# Substitutions in a minibinder against a PTS sugar transporter subunit

The target is PTS sugar transporter subunit IIB from Lactobacillus.

Target sequence: MAKVPSVFFICGNGLGSSLACQMEADDAFKEAGIDVNSNHDSISAAPSLNADVIVSASNFKSQFDNTQIDPHTQIVYLDNIVDKEEIKKKVLPIVKQIARK

Starting minibinder: SSPRDRAIARRLIERAERAVEHPEDGELAREALEELRRLLPDAFRLFLEESKGVYEHFLRISPEAGNLFTAKLIIDVLRSQ

This is the structural model for those sequences.
Amino acid sequence: MAKVPSVFFICGNGLGSSLACQMEADDAFKEAGIDVNSNHDSISAAPSLNADVIVSASNFKSQFDNTQIDPHTQIVYLDNIVDKEEIKKKVLPIVKQIARK
Amino acid sequence: SSPRDRAIARRLIERAERAVEHPEDGELAREALEELRRLLPDAFRLFLEESKGVYEHFLRISPEAGNLFTAKLIIDVLRSQ
Repeated sequence: MAKVPSVFFICGNGLGSSLACQMEADDAFKEAGIDVNSNHDSISAAPSLNADVIVSASNFKSQFDNTQIDPHTQIVYLDNIVDKEEIKKKVLPIVKQIARK
Repeated sequence: SSPRDRAIARRLIERAERAVEHPEDGELAREALEELRRLLPDAFRLFLEESKGVYEHFLRISPEAGNLFTAKLIIDVLRSQ
């Protein structure tokens, strides 16, 4: 039975940059024909999220290393959060794998 | 925030949501943003901070992408208040 993956975009204050990344990723998900439940939030909300995937910028890795995140949540780091090709390369395979479960 | 400010924010969110529905009509996003600037200036300042460097990216994609980002960011800023 296919699952709709839950993906949270978390970088910066959870507003402008997180929204921008989400918009590019949603476009990539649409192009690939995959349903994803996408959201964005601040890094302070991360411990309380019930997400399958968190997508963030590489410069936030140390903050996530110091934050308690659900061990089942996969964290993906992007070097350019609005680069659709990087998103397709790094995020799309993971959400497709989760959707098959 | 005051009850008056929350009521204004709720109405502005509704206007911004119409702009999300019609990104091809740039006047909707522009008008929502102008109302934000006029009625809720602290929220407008946050909008400016969060749009910096990102709005230009979407504008290079298309005018519609810029309008959509603007409208969605207005909603997010207002809900963060």

All structures and binding effects described here are computed, not measured.

## Step 1

Q: What do the binder substitutions E50N in helix 3 and D76T in helix 5 do?

A: Predicted binding is about the same, so the starting design remains the baseline. N50 loses the glutamate's hydrogen bond to target N13, but still touches L15 and bonds to the G16 backbone. T76 trades a hydrogen bond to target H40 for packing against L15 and H40. Neither acidic side chain appears essential.

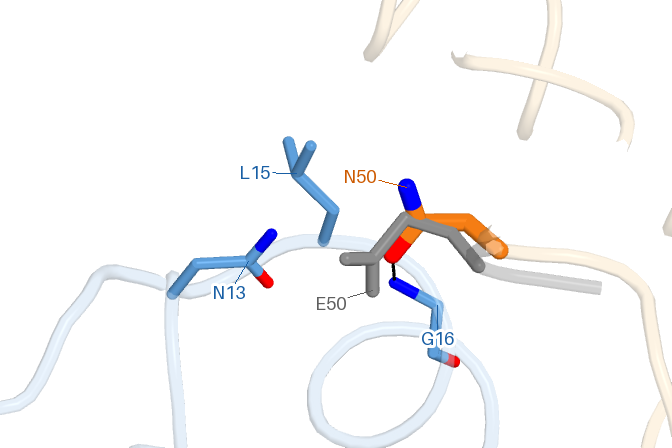
E50N beside target N13, L15 and G16, with the old side chain gray, the new one orange and target residues blue. These views use one predicted model apiece and draw its polar contacts as dashes; only those that persist from model to model count as bonds in the text.

## Step 2

Q: How does the binder fare with L46F in helix 3 and H57F in helix 4?

A: It is predicted to bind more weakly, and the baseline stays. In the baseline, L46 rests against target L15, while H57 hydrogen-bonds to target E24 and touches V82. Phenylalanine cannot make that bond, which may contribute, but the variant has no reliable modelled placement to inspect.

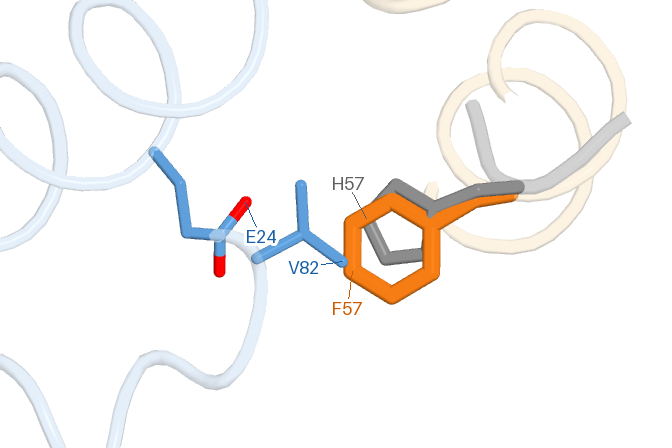
H57F with target E24 and V82.

## Step 3

Q: What follows from E50G in helix 3 together with V54Y in helix 4?

A: The design is predicted to bind far more tightly and becomes the baseline. V54 only grazes target G16 and A20, whereas Y54 lies across G16, S17, A20, I81 and V82. G50 gives up the glutamate's hydrogen bonds and hardly reaches target G16. Elsewhere, binder F69 gains packing against target A20, and binder D76 against target H40.

The small target residues here plausibly leave space for a broad ring, and glycine may help make room, though the two effects are not separated.

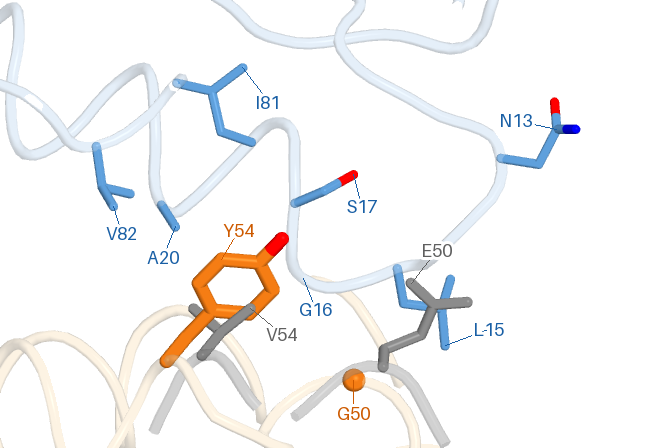
V54Y and E50G with target N13, L15, G16, S17, A20, I81 and V82.

## Step 4

Q: What happens with F58Y in helix 4 and F69L in helix 5?

A: This variant is predicted to bind much more weakly and is set aside. Baseline F58 covers target A20, M23 and E24, and F69 covers target L19, A20 and M23. Adding a hydroxyl to one ring and removing the other may spoil the fit to this largely nonpolar patch, but the new contacts are uncertain.

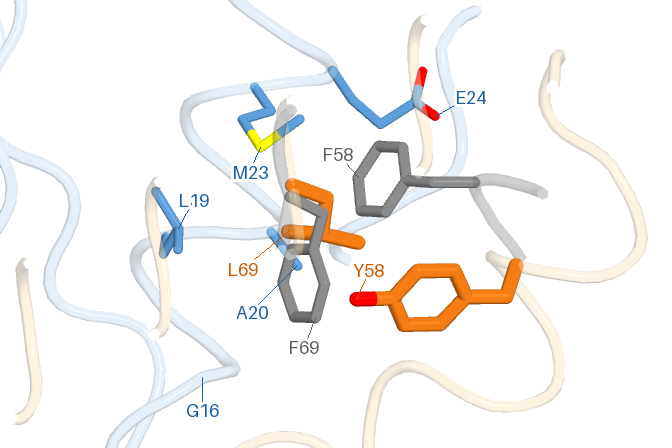
F58Y and F69L laid onto the earlier design's pose, near target L19, A20, M23 and E24.

## Step 5

Q: How do Y54M and F58R, both in helix 4, affect binding?

A: The pair is predicted to make the design bind far more weakly, so neither is kept. No dependable bound arrangement emerges. The rings that cover target G16, S17, A20 and M23 give way to flexible chains, one of them charged, which probably suit that surface less well.

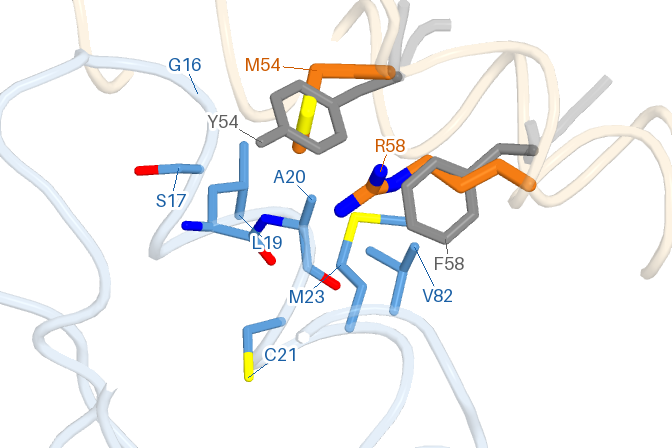
Y54M and F58R overlaid on the earlier design's pose, with target residues including G16, A20, M23 and V82.

## Step 6

Q: What is the effect of Y54F combined with D76S?

A: Predicted binding is essentially unchanged, and the baseline keeps Y54 and D76. F54 covers the same target residues as the tyrosine, suggesting that the ring matters more than its hydroxyl. S76 retains a hydrogen bond to target H40 without the aspartate's packing, so a small neutral partner seems sufficient there.

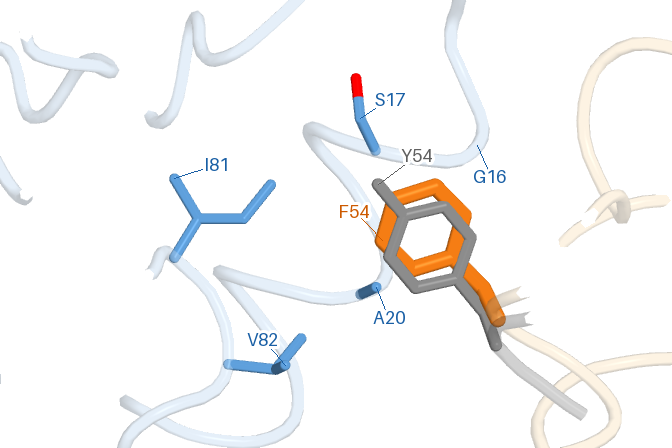
Y54F with target G16, S17, A20, I81 and V82.

## Step 7

Q: What about G50N in helix 3 and V77Y in helix 5?

A: The design is predicted to bind much more weakly, and both are dropped. Baseline G50 and V77 just brush target G16 and L15, respectively. Larger side chains may crowd this region, although the variant cannot be placed with confidence. N50 is tolerated in step 1, so the trouble could lie with Y77 or with fitting asparagine alongside Y54.

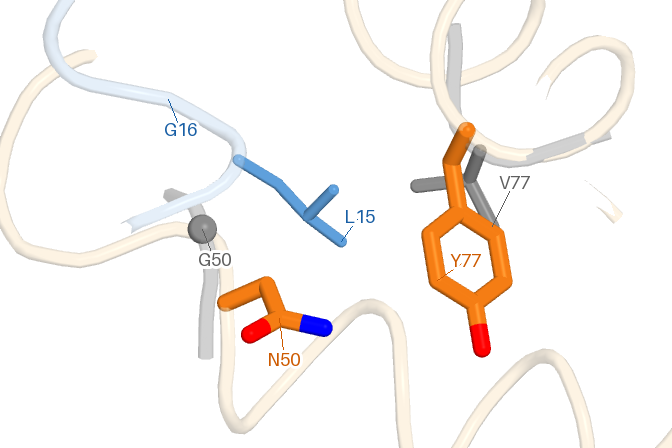
G50N and V77Y laid onto the earlier design's pose, beside target L15 and G16.

## Step 8

Q: How does the design respond to Y54Q in helix 4 and L73Q in helix 5?

A: It is predicted to bind far more weakly, leaving the baseline in place. The substitutions remove the ring spanning target G16 and its surroundings and the leucine lying against target L15 and L19. Where the glutamines would sit is unclear, but polar amides are likely poor replacements for this nonpolar packing.

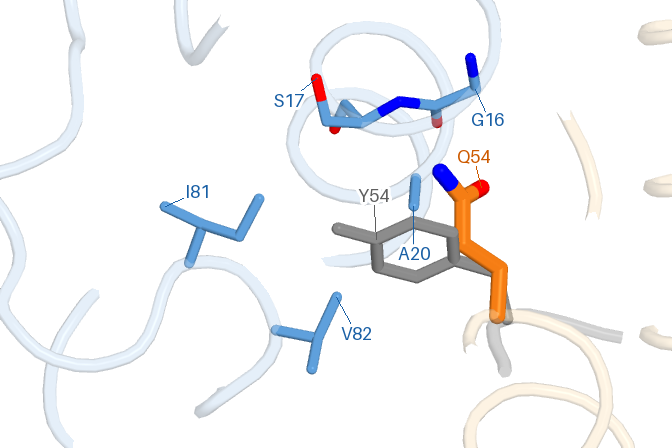
Y54Q overlaid on the earlier design's pose, with target G16, S17, A20, I81 and V82.

## Step 9

Q: What do D42E in helix 3 and A65R in helix 5 change?

A: The variant is predicted to bind more tightly, and both join the baseline. A65 scarcely reaches target M23, while the long, positive R65 hydrogen-bonds to the M23 backbone and forms a salt bridge with target D27. Binder position 42 has no persistent target contact in either form. Arginine is therefore the likelier cause, though it is not tested alone.

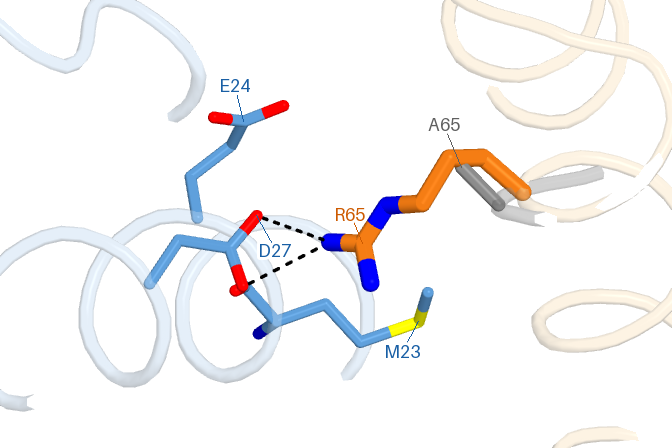
A65R with target M23, E24 and D27.

## Step 10

Q: What comes of E14A in helix 1 and G26A in helix 2?

A: Predicted binding stays about level, and neither is carried forward. Alanine generally suits helices, but these binder positions make no lasting contact with the target before or after substitution, which fits the unchanged outcome.

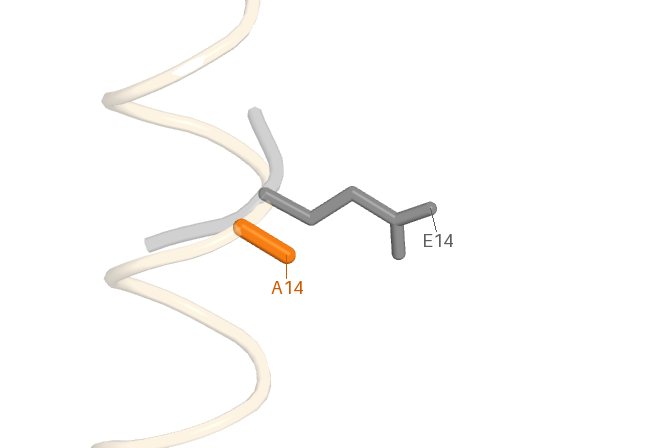
E14A, with no target residue near enough to be drawn.

## Step 11

Q: What happens when F44Y in helix 3 accompanies Y54V in helix 4?

A: The design is predicted to bind far more weakly, so the baseline holds. V54 merely grazes target A20, losing the tyrosine's broad footprint, and binder F58 stops packing against target E24. Binder position 44 has no steady target contact either way. Together with steps 3 and 6, this points to the ring at 54 as a major contributor.

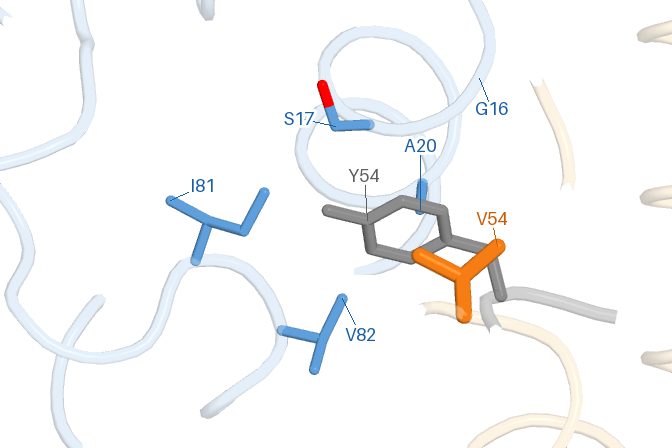
Y54V with target G16, S17, A20, I81 and V82.

## Step 12

Q: How does the binder fare with E17R in helix 1 plus G66A and D76S in helix 5?

A: It is predicted to bind more tightly, and all three enter the baseline. The contacts do not explain why. Binder positions 17 and 66 make no steady target contact, S76 keeps the hydrogen bond to target H40 but loses packing there, and binder L73 loses its packing against target L15. Alanine in place of glycine might stabilize helix 5, but that is conjecture.

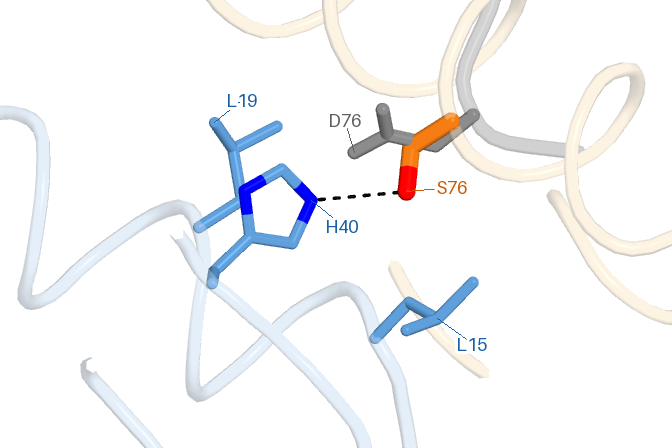
D76S with target L15, L19 and H40.

## Step 13

Q: What is the result of F58W in helix 4 and L73F in helix 5?

A: This design is predicted to bind much more weakly and is not kept. W58 meets target A20, M23 and E24 just as F58 does, and F73 adds target L15 and G16 to the leucine's contact with L19. These contacts do not account for the loss. The bulkier rings may strain the fit even while touching more of the target.

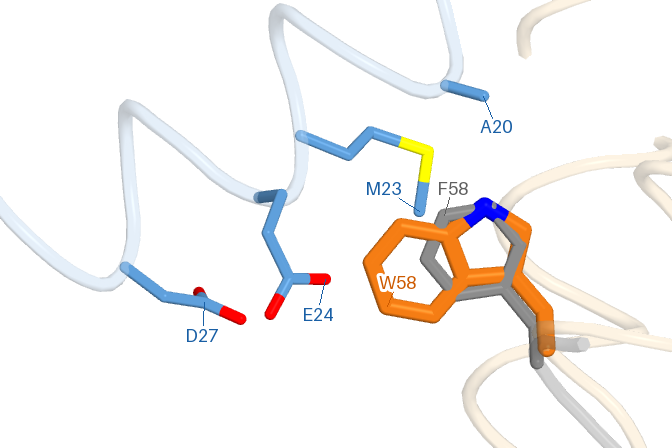
F58W with target A20, M23, E24 and D27.

## Step 14

Q: What do R65N and L73V, both in helix 5, do?

A: With them the binder is predicted to bind far more weakly, and the baseline stands. Its position on the target is unresolved. Asparagine lacks the charge for a salt bridge with target D27, and the shorter valine may fail to reach target L19, so either could contribute.

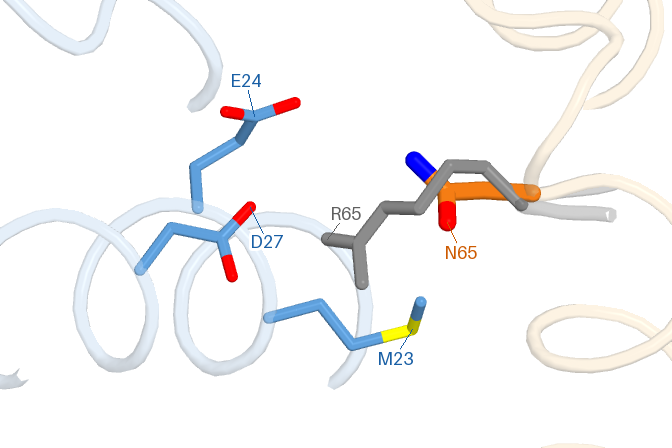
R65N laid onto the earlier design's pose, near target M23, E24 and D27.

## Step 15

Q: What follows when F58Y is paired with L73E?

A: The variant is predicted to bind much more weakly and is discarded. Y58 forms new hydrogen bonds to target E24 and the A20 backbone. E73 leaves target L19, touches L15 and bonds to the G16 backbone, and binder F69 also gains contact with G16. However, binder Y54 loses target I81, and R65 loses its bond to the target M23 backbone. The new bonds may not repay those losses and the cost of taking polar groups out of water.

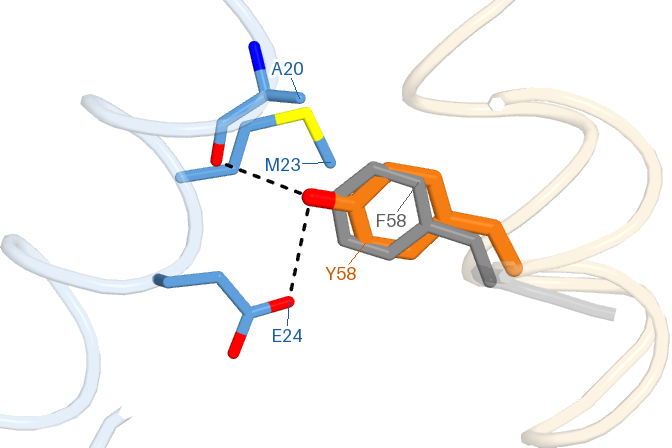
F58Y with target A20, M23 and E24.

## Step 16

Q: How do G50L in helix 3 and L68F and K72L in helix 5 affect the design?

A: It is predicted to bind far more weakly, so none is retained. In the baseline, G50 skims target G16 and S17, L68 lies against target M23, and K72 against target L19. Extra bulk at 50 or 68 might hold the surfaces apart, but without a trustworthy model of the complex the cause remains open.

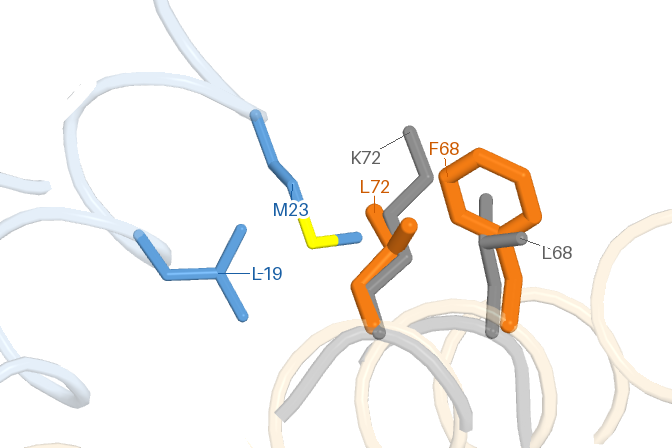
K72L and L68F overlaid on the earlier design's pose, beside target L19 and M23.

## Step 17

Q: What happens with I61L in helix 4 plus R65L and L68W in helix 5?

A: The design is predicted to bind much more weakly, and the baseline is unchanged. Binder I61 only brushes target E24, so the other substitutions seem likelier causes. L65 cannot reproduce arginine's polar bonds to target M23 and D27, and W68 may be too large for leucine's place against M23. The variant's own contacts cannot be assigned reliably.

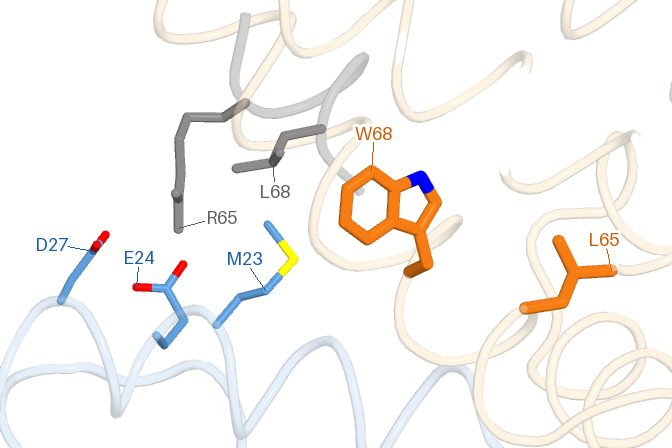
R65L and L68W laid onto the earlier design's pose, with target M23, E24 and D27.

## The resulting design

The best design is that of step 12, carrying E17R, D42E, E50G, V54Y, A65R, G66A and D76S. It is predicted to bind far more tightly than the start, and its interface is modelled with confidence.

Final sequence: SSPRDRAIARRLIERARRAVEHPEDGELAREALEELRRLLPEAFRLFLEGSKGYYEHFLRISPERANLFTAKLIISVLRSQ

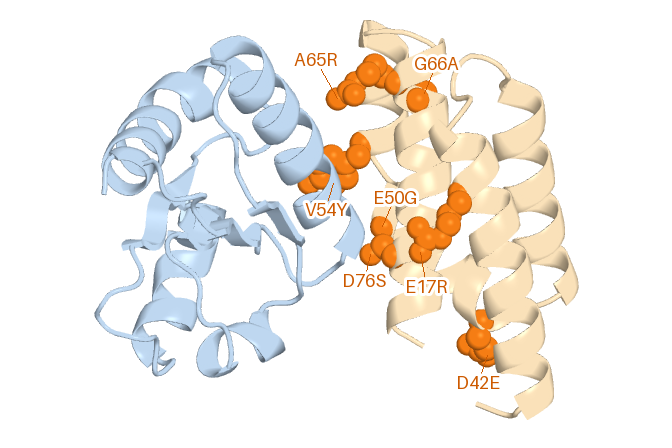
The whole final complex, with the target pale blue, the binder pale orange and side chains that differ from the start as orange spheres.

## What this target wants from a binder

The predictions favor a closely fitted nonpolar face on binder helices 4 and 5. The clearest preference is for an aromatic ring at 54, tyrosine or phenylalanine, over target G16, S17, A20, I81 and V82. Beside it, binder F58, L68 and F69 gather around target M23, while binder F69, K72 and L73 cover target L19.

Around that face, the favored design matches polar partners: H57 with target E24, a long positive side chain at 65 with target D27, and a small hydrogen-bonding residue at 76 with target H40. It also keeps glycine at 50 alongside the ring at 54.

The predictions disfavor variants that lose that ring or R65, put polar side chains at 58 or 73, or add bulk at 50, 58, 68, 73 or 77 once Y54 is present. Because these substitutions come in combinations, each individual warning is an inference. Extra contacts or hydrogen bonds do not by themselves bring tighter predicted binding.